# Side-chain choices in a minibinder against ribonuclease VapC

The target was an archaeal VapC ribonuclease, a member of the PIN-domain family.

Target sequence: MHCLGANALIDYLEGEPKIATFLEETDRRPLFASTIALHEVFVGAARLRGRSGVADARSDLDWVEPLELSPGGAAEAAVIDAELRDAGTPIGAMDTIIAGTVRDAGATLVTADGHFDAVRDLDVRRYR

Starting binder sequence: MTEPQRRALLDFHRFEARWYVKAAIEVLESSEAGSGEAVEEALELLERAVLHVGKFLKILRDSR

This is the structural model for those sequences.
């Protein structure tokens, strides 16, 4: 199970070839995204073009399967937050929830963001 | 969107559509005759293939 991070979704929307090429080379289907990562994309779309921006982003990403935050994912996010604080390498709250969702599901996070490397026992695939 | 960017997305959606069509064929070929469950799964896979064909055509028509 591959779960796209927010920057992977944004890169797709912008036509970045590296995300497209990476996804063609992976054999996992369907492709998922955390609803928290989708929220981050929709916030940006709303800030630029309001409701119509969100509607377009939702339509453009309707091929992505949502991975909802579960109680297990929420608990895992809390554990990750504590681990990162103990290690002195905190990340943003939304990113902690994304990591918790993905780690709880036993999924792979597809991202361009290096700070997820601080999360123990998270399978991270960086496409750029 | 530059031409290389447009081509990458076109190639991706063509690849996805083909993948789901092949997956649907495999489900139908590997299932027992009269399996409603396999036909329902094949329908879902084909619906995803059609969705990706739609994305391909939209990107092809969007020439900004």
């Amino acid at each position: 199970m591959h779960c796209l991070g927010a920057n992977a979704l944004i890169d797709y929307l912008e036509g970045e070839p590296k995300i497209a090429t990476f996804l063609e080379e992976t054999d996992r289907r369907p492709l998922f995204a955390s609803t928290i990562a989708l929220h981050e994309v929709f916030v940006g779309a709303a800030r630029l073009r309001g409701r119509s921006g969100v509607a377009d982003a939702r339509s453009d990403l309707d091929w992505v399967e949502p991975l909802e935050l579960s109680p297990g994912g929420a608990a895992e996010a809390a554990v990750i937050d504590a681990e990162l604080r103990d290690a002195g390498t905190p990340i943003g709250a939304m990113d902690t929830i994304i990591a918790g969702t993905v780690r709880d599901a036993g999924a792979t996070l597809v991202t361009a963001d290096g700070h997820f490397d601080a999360v123990r026992d998270l399978d991270v695939r960086r496409y750029r | 969107m530059t031409e290389p960017q447009r081509r990458a997305l076109l190639d991706f959606h063509r690849f996805e559509a083909r993948w789901y069509v092949k997956a649907a064929i495999e489900v139908l070929e590997s299932s027992e005759a009269g399996s409603g469950e396999a036909v329902e799964e094949a329908l879902e896979l084909l619906e995803r293939a059609v969705l990706h064909v739609g994305k391909f055509l939209k990107i092809l028509r969007d020439s900004r």

The site combined a hydrophobic patch (Y12, L23, L31 and W63), a neighbouring stretch around G15 and P17, and charged residues including E24, R29, D60, D62 and E65. The 64-residue binder met it with two helices. All structures and binding effects here were computed, and would need experiments to confirm them.

Each mutant was compared with its parent, the best design up to that point, and its edits were carried forward only where stated.

## 1. Positions 4 and 12

This mutant changed P to L at position 4 and F to E at position 12, both in helix 1. P4 had no regular partner, while F12 lay against target Y12, L23, L31 and W63 and made a backbone hydrogen bond to E24. The bottom line was poorer predicted binding. No reliable complex emerged, plausibly because a carboxylate is costly to bury in a hydrophobic patch, though the edits were not separated.

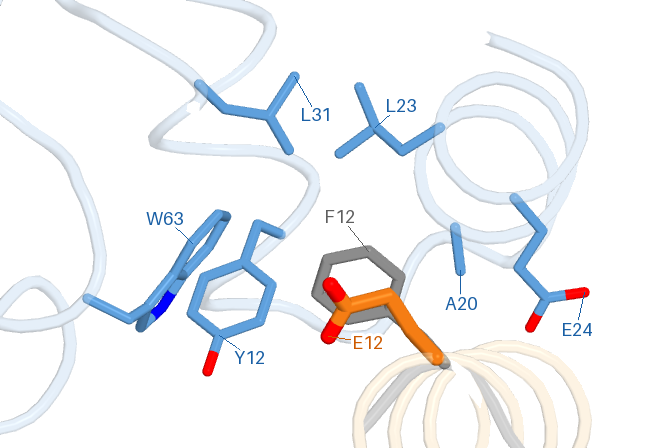
F to E at position 12, overlaid on the parent's pose near target Y12, L23 and W63, with the old side chain gray, the new one orange and target residues blue. These views use one predicted model apiece and draw its polar contacts as dashes; the discussion ignores those that don't recur across predictions.

## 2. Positions 16 and 55

The edits were E to W at position 16 and K to H at position 55. In helix 1, E16 formed a salt bridge with target R29. In helix 2, K55 paired with target D62, hydrogen-bonded to the S59 backbone and touched W63. Predicted binding after these edits was weaker. The binder's placement became uncertain, and the loss of either charge pair could have contributed.

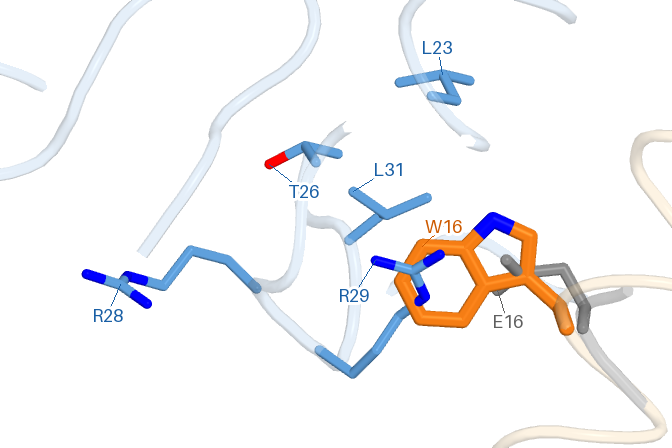
E to W at position 16, overlaid on the parent's pose near target L23, R29 and L31.

## 3. Position 58

The edit was K to G at position 58, late in helix 2, where the lysine formed a salt bridge with target D60. It seemed to enhance predicted affinity, and this mutant became the parent. G58 made no lasting contact, so the contacts did not explain the gain, although exposed salt bridges are often worth little.

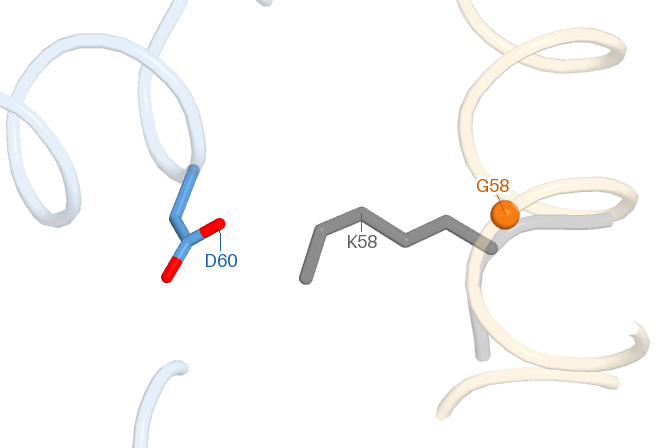
K to G at position 58, with target D60.

## 4. Position 19

The edit was W to R at position 19, in helix 1, where the indole hydrogen-bonded to target D27 and rested on R29. Following it, the binder was predicted to bind far more weakly. Its new contacts could not be assigned, but arginine probably sacrificed flat packing surface and brought a like charge next to R29.

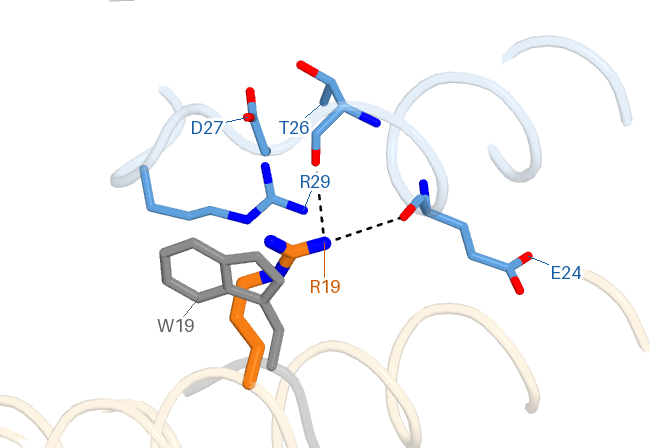
W to R at position 19, with target D27 and R29.

## 5. Positions 8 and 9

Helix 1 received A to S at position 8 and L to D at position 9. A8 had touched target P17, and L9 target Y12 and G15. The modelled complex held together far less tightly than the parent's, with no dependable geometry. Polar groups, especially a charged one, may have been hard to strip of water against this largely nonpolar surface.

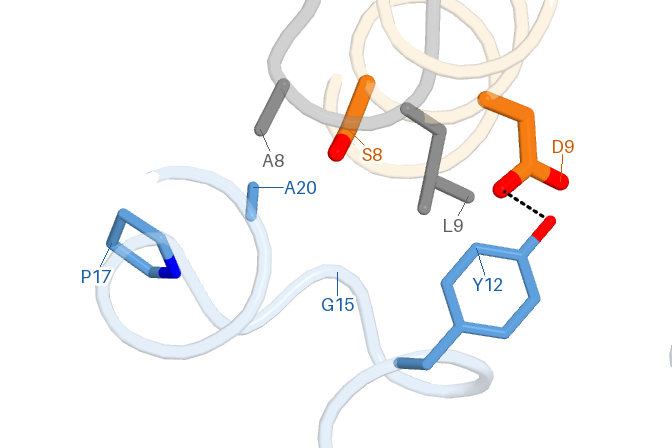
A to S at position 8 and L to D at position 9, with target Y12, G15 and P17.

## 6. Position 5

Early in helix 1, Q to K at position 5 replaced a residue resting on target G15. On balance, predicted binding was unaffected, and the parent stayed. Lysine touched G15 too, suggesting that either long side chain could supply this contact.

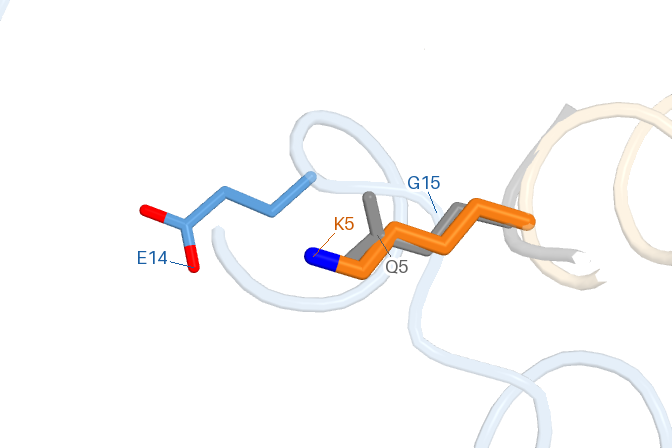
Q to K at position 5, with target E14 and G15.

## 7. Positions 11 and 15

This mutant combined D to K at position 11 with F to H at position 15. From helix 1, D11 had grazed target E24, while F15 packed against it. Computed binding afterwards was far weaker, and the arrangement was unresolved. A lysine near E24 might have looked attractive, but lost phenyl packing perhaps outweighed it; either edit could have been responsible.

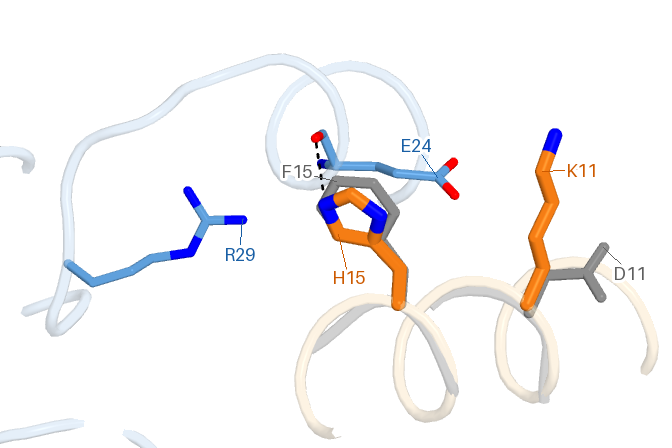
D to K at position 11 and F to H at position 15, with target E24 and R29.

## 8. Positions 1 and 12

The edits were M to F at position 1 and F to W at position 12. M1, in the terminal loop, brushed target L13 and E14, and F12 sat among target Y12, A20, L23 and W63. The pair appeared to diminish predicted affinity sharply. No trustworthy pose was found, possibly because the larger indole crowded the patch.

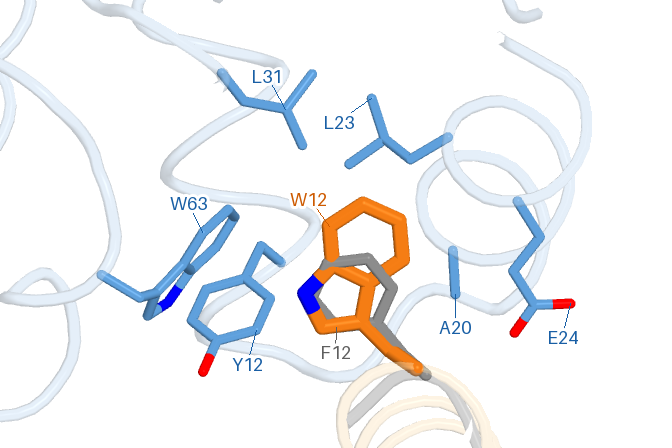
F to W at position 12, overlaid on the parent's pose near target Y12, A20, L23 and W63.

## 9. Position 51

In helix 2, L to K at position 51 replaced a leucine lying against target D62 and W63. Following this edit, the binder was expected to bind more weakly. Lysine kept both contacts and added a hydrogen bond to the D62 backbone, which apparently did not make up for leucine's nonpolar fit.

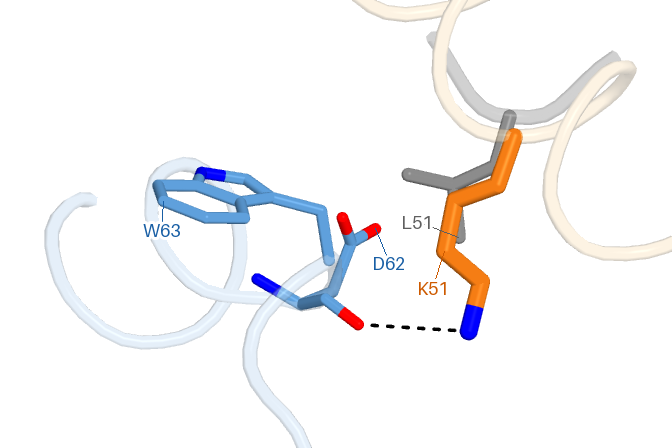
L to K at position 51, with target D62 and W63.

## 10. Position 13

The edit was H to N at position 13, in helix 1. Histidine had hydrogen-bonded to target Y12 and nestled against Y12 and W63. The predicted complex was far looser than the parent's and poorly defined. Asparagine can also form hydrogen bonds, so the ring's reach and packing probably mattered.

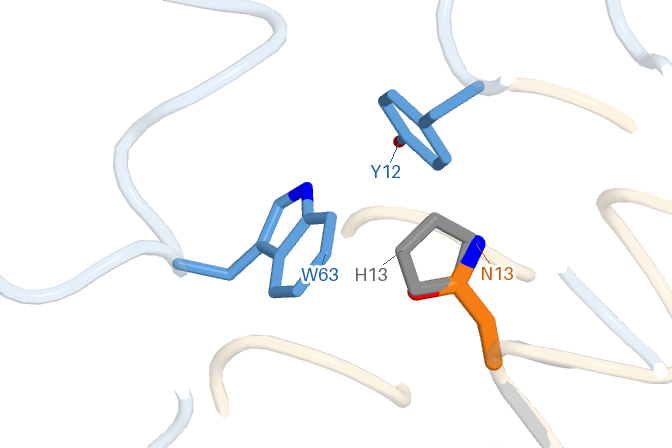
H to N at position 13, overlaid on the parent's pose near target Y12 and W63.

## 11. Position 48

Changing R to K at position 48 altered a helix 2 residue that touched target P30 and formed a salt bridge with E65. The upshot was much poorer predicted binding, without a reliable placement. Charge alone seemed insufficient, perhaps because lysine lacks arginine's length and flat guanidinium group.

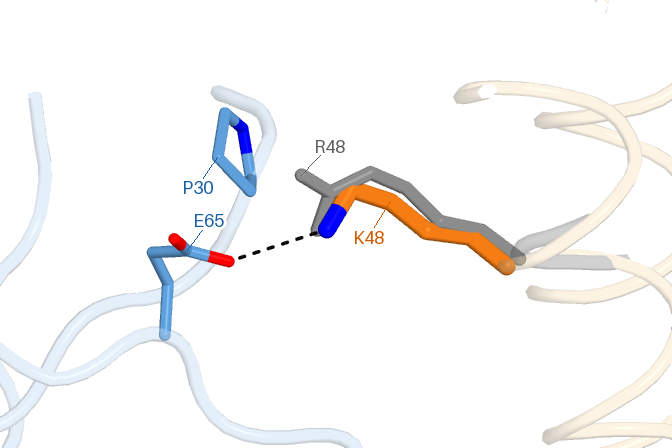
R to K at position 48, with target P30 and E65.

## 12. Position 51

This mutant carried L to I at position 51, where leucine contacted target D62 and W63. Modelled binding after the edit was weaker. Isoleucine kept the same partners, so, taken with the lysine mutant, this suggested that leucine's shape mattered beyond its hydrophobicity.

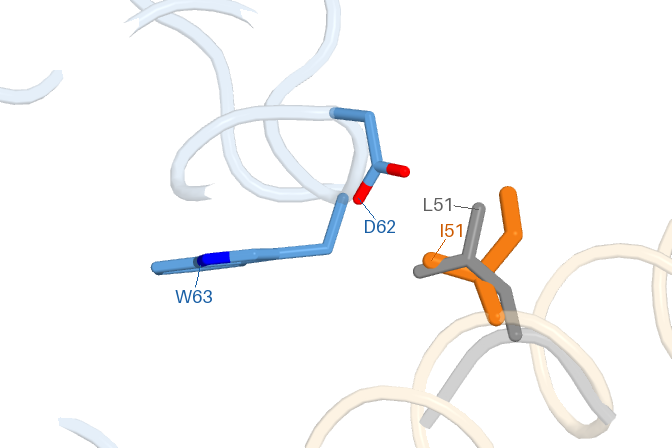
L to I at position 51, with target D62 and W63.

## 13. Position 12

Here F to W at position 12 was made alone, at the ring touching target Y12, A20, L23 and W63. It seemed to reduce computed affinity greatly and left the pose uncertain. Tryptophan thus did harm without the position 1 edit. Together with the glutamate mutant, this pointed to a need for a nonpolar group of limited size.

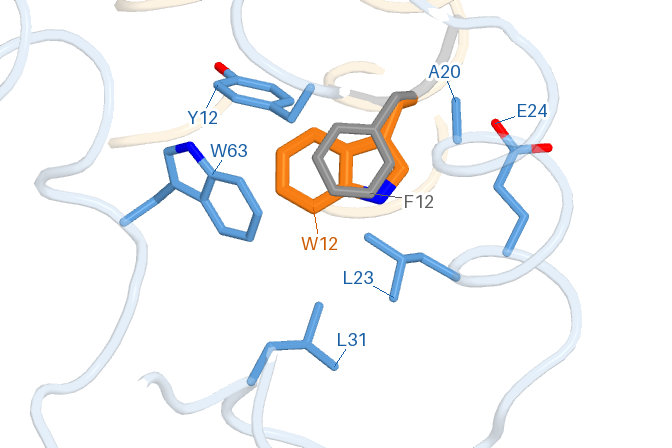
The single edit F to W at position 12, overlaid on the parent's pose near target Y12, A20, L23 and W63.

## 14. Positions 19 and 51

The edits were W to N at position 19 and L to Y at position 51. W19 had engaged target D27 and R29, and L51 target D62 and W63. Following both edits, the binder was predicted to bind far more weakly, with no settled orientation. Lost indole packing, excess bulk beside W63, or both would fit the earlier mutants.

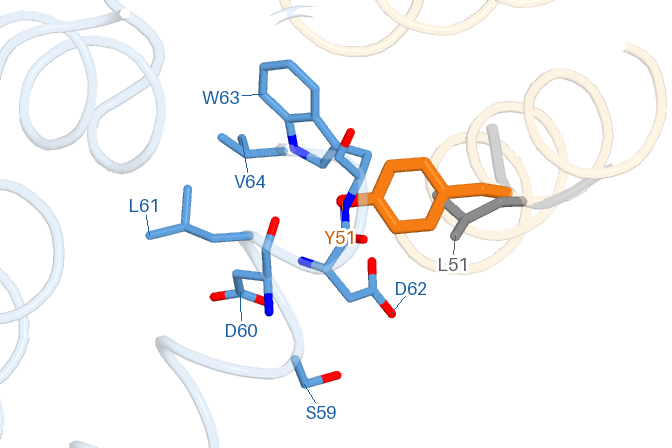
L to Y at position 51, overlaid on the parent's pose near target D62 and W63.

## 15. Positions 8 and 9

This mutant changed A to T at position 8 and L to V at position 9. A8 had contacted target P17, and L9 target Y12 and G15. The modelled complex bound far more tightly than the parent's, and both edits were carried forward. T8 reached target G15 as well as P17, while V9 kept Y12. These compact, branched residues may have fitted the surface better, though neither could be credited alone.

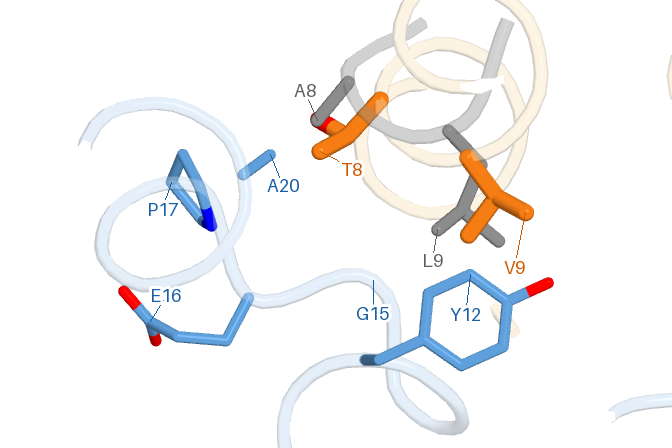
A to T at position 8 and L to V at position 9, with target Y12, G15 and P17.

## 16. Positions 16 and 20

Helix 1 received E to W at position 16 and Y to F at position 20. Both old residues had leaned on target R29, E16 also forming a salt bridge. The bottom line was far poorer predicted binding, with no clear pose. Both mutants carrying W16 lost ground, which hinted that the salt bridge mattered, but that edit was never isolated.

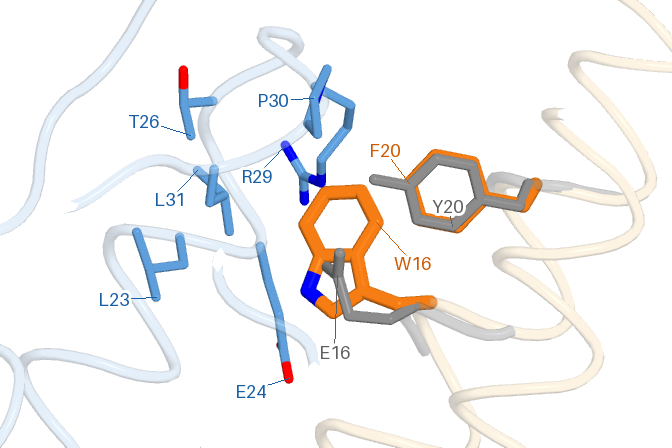
E to W at position 16 and Y to F at position 20, overlaid on the parent's pose near target R29 and P30.

## 17. Positions 56 and 58

Helix 2 received F to I at position 56 and G to K at position 58. Neither old residue had a consistent target contact. Predicted binding after these edits was stronger, and both were kept. I56 still had no steady partner, and the restored K58 only grazed target D60, so the contacts left the gain unexplained. Since removing K58 had helped earlier, an effect of I56 on helix packing was plausible but untested.

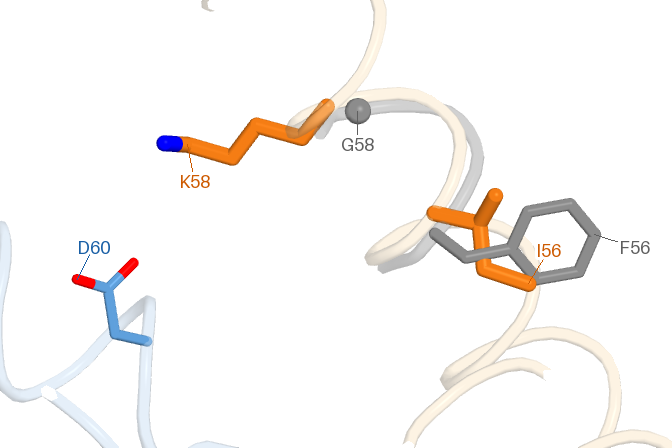
F to I at position 56 and G to K at position 58, with target D60.

## What the predictions favored

Mutant 17 was the best design overall, with far stronger predicted binding than the start. It differed from the start only by T8, V9 and I56.

Final sequence: MTEPQRRTVLDFHRFEARWYVKAAIEVLESSEAGSGEAVEEALELLERAVLHVGKILKILRDSR

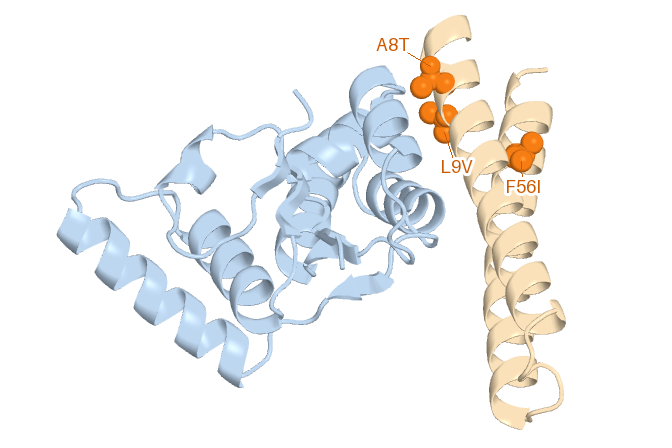
The final complex, with the target pale blue, the binder pale orange and side chains that differ from the start as orange spheres.

The predictions favored a closely fitted core: binder F12 in the hydrophobic patch, H13 against target Y12 and W63, and L51 beside W63. They also favored the compact T8 and V9 pair near target G15 and Y12. Binder H52 and Y20 contacted the target too, but their individual worth was untested.

Around the core, the favored design set W19 against target D27 and R29, and matched charges through binder E16 to R29, R48 to E65 and K55 to D62. Position 5 tolerated lysine, and a salt bridge from position 58 appeared dispensable.

The predictions argued against extra bulk at position 12, asparagine at 13, arginine at 19 and, on the evidence of paired edits, acids at 9 or 12 and loss of binder F15 or E16. Even conservative swaps, R to K at position 48 and L to I at position 51, were disfavored, suggesting that this site required the matching shape as well as the matching chemistry.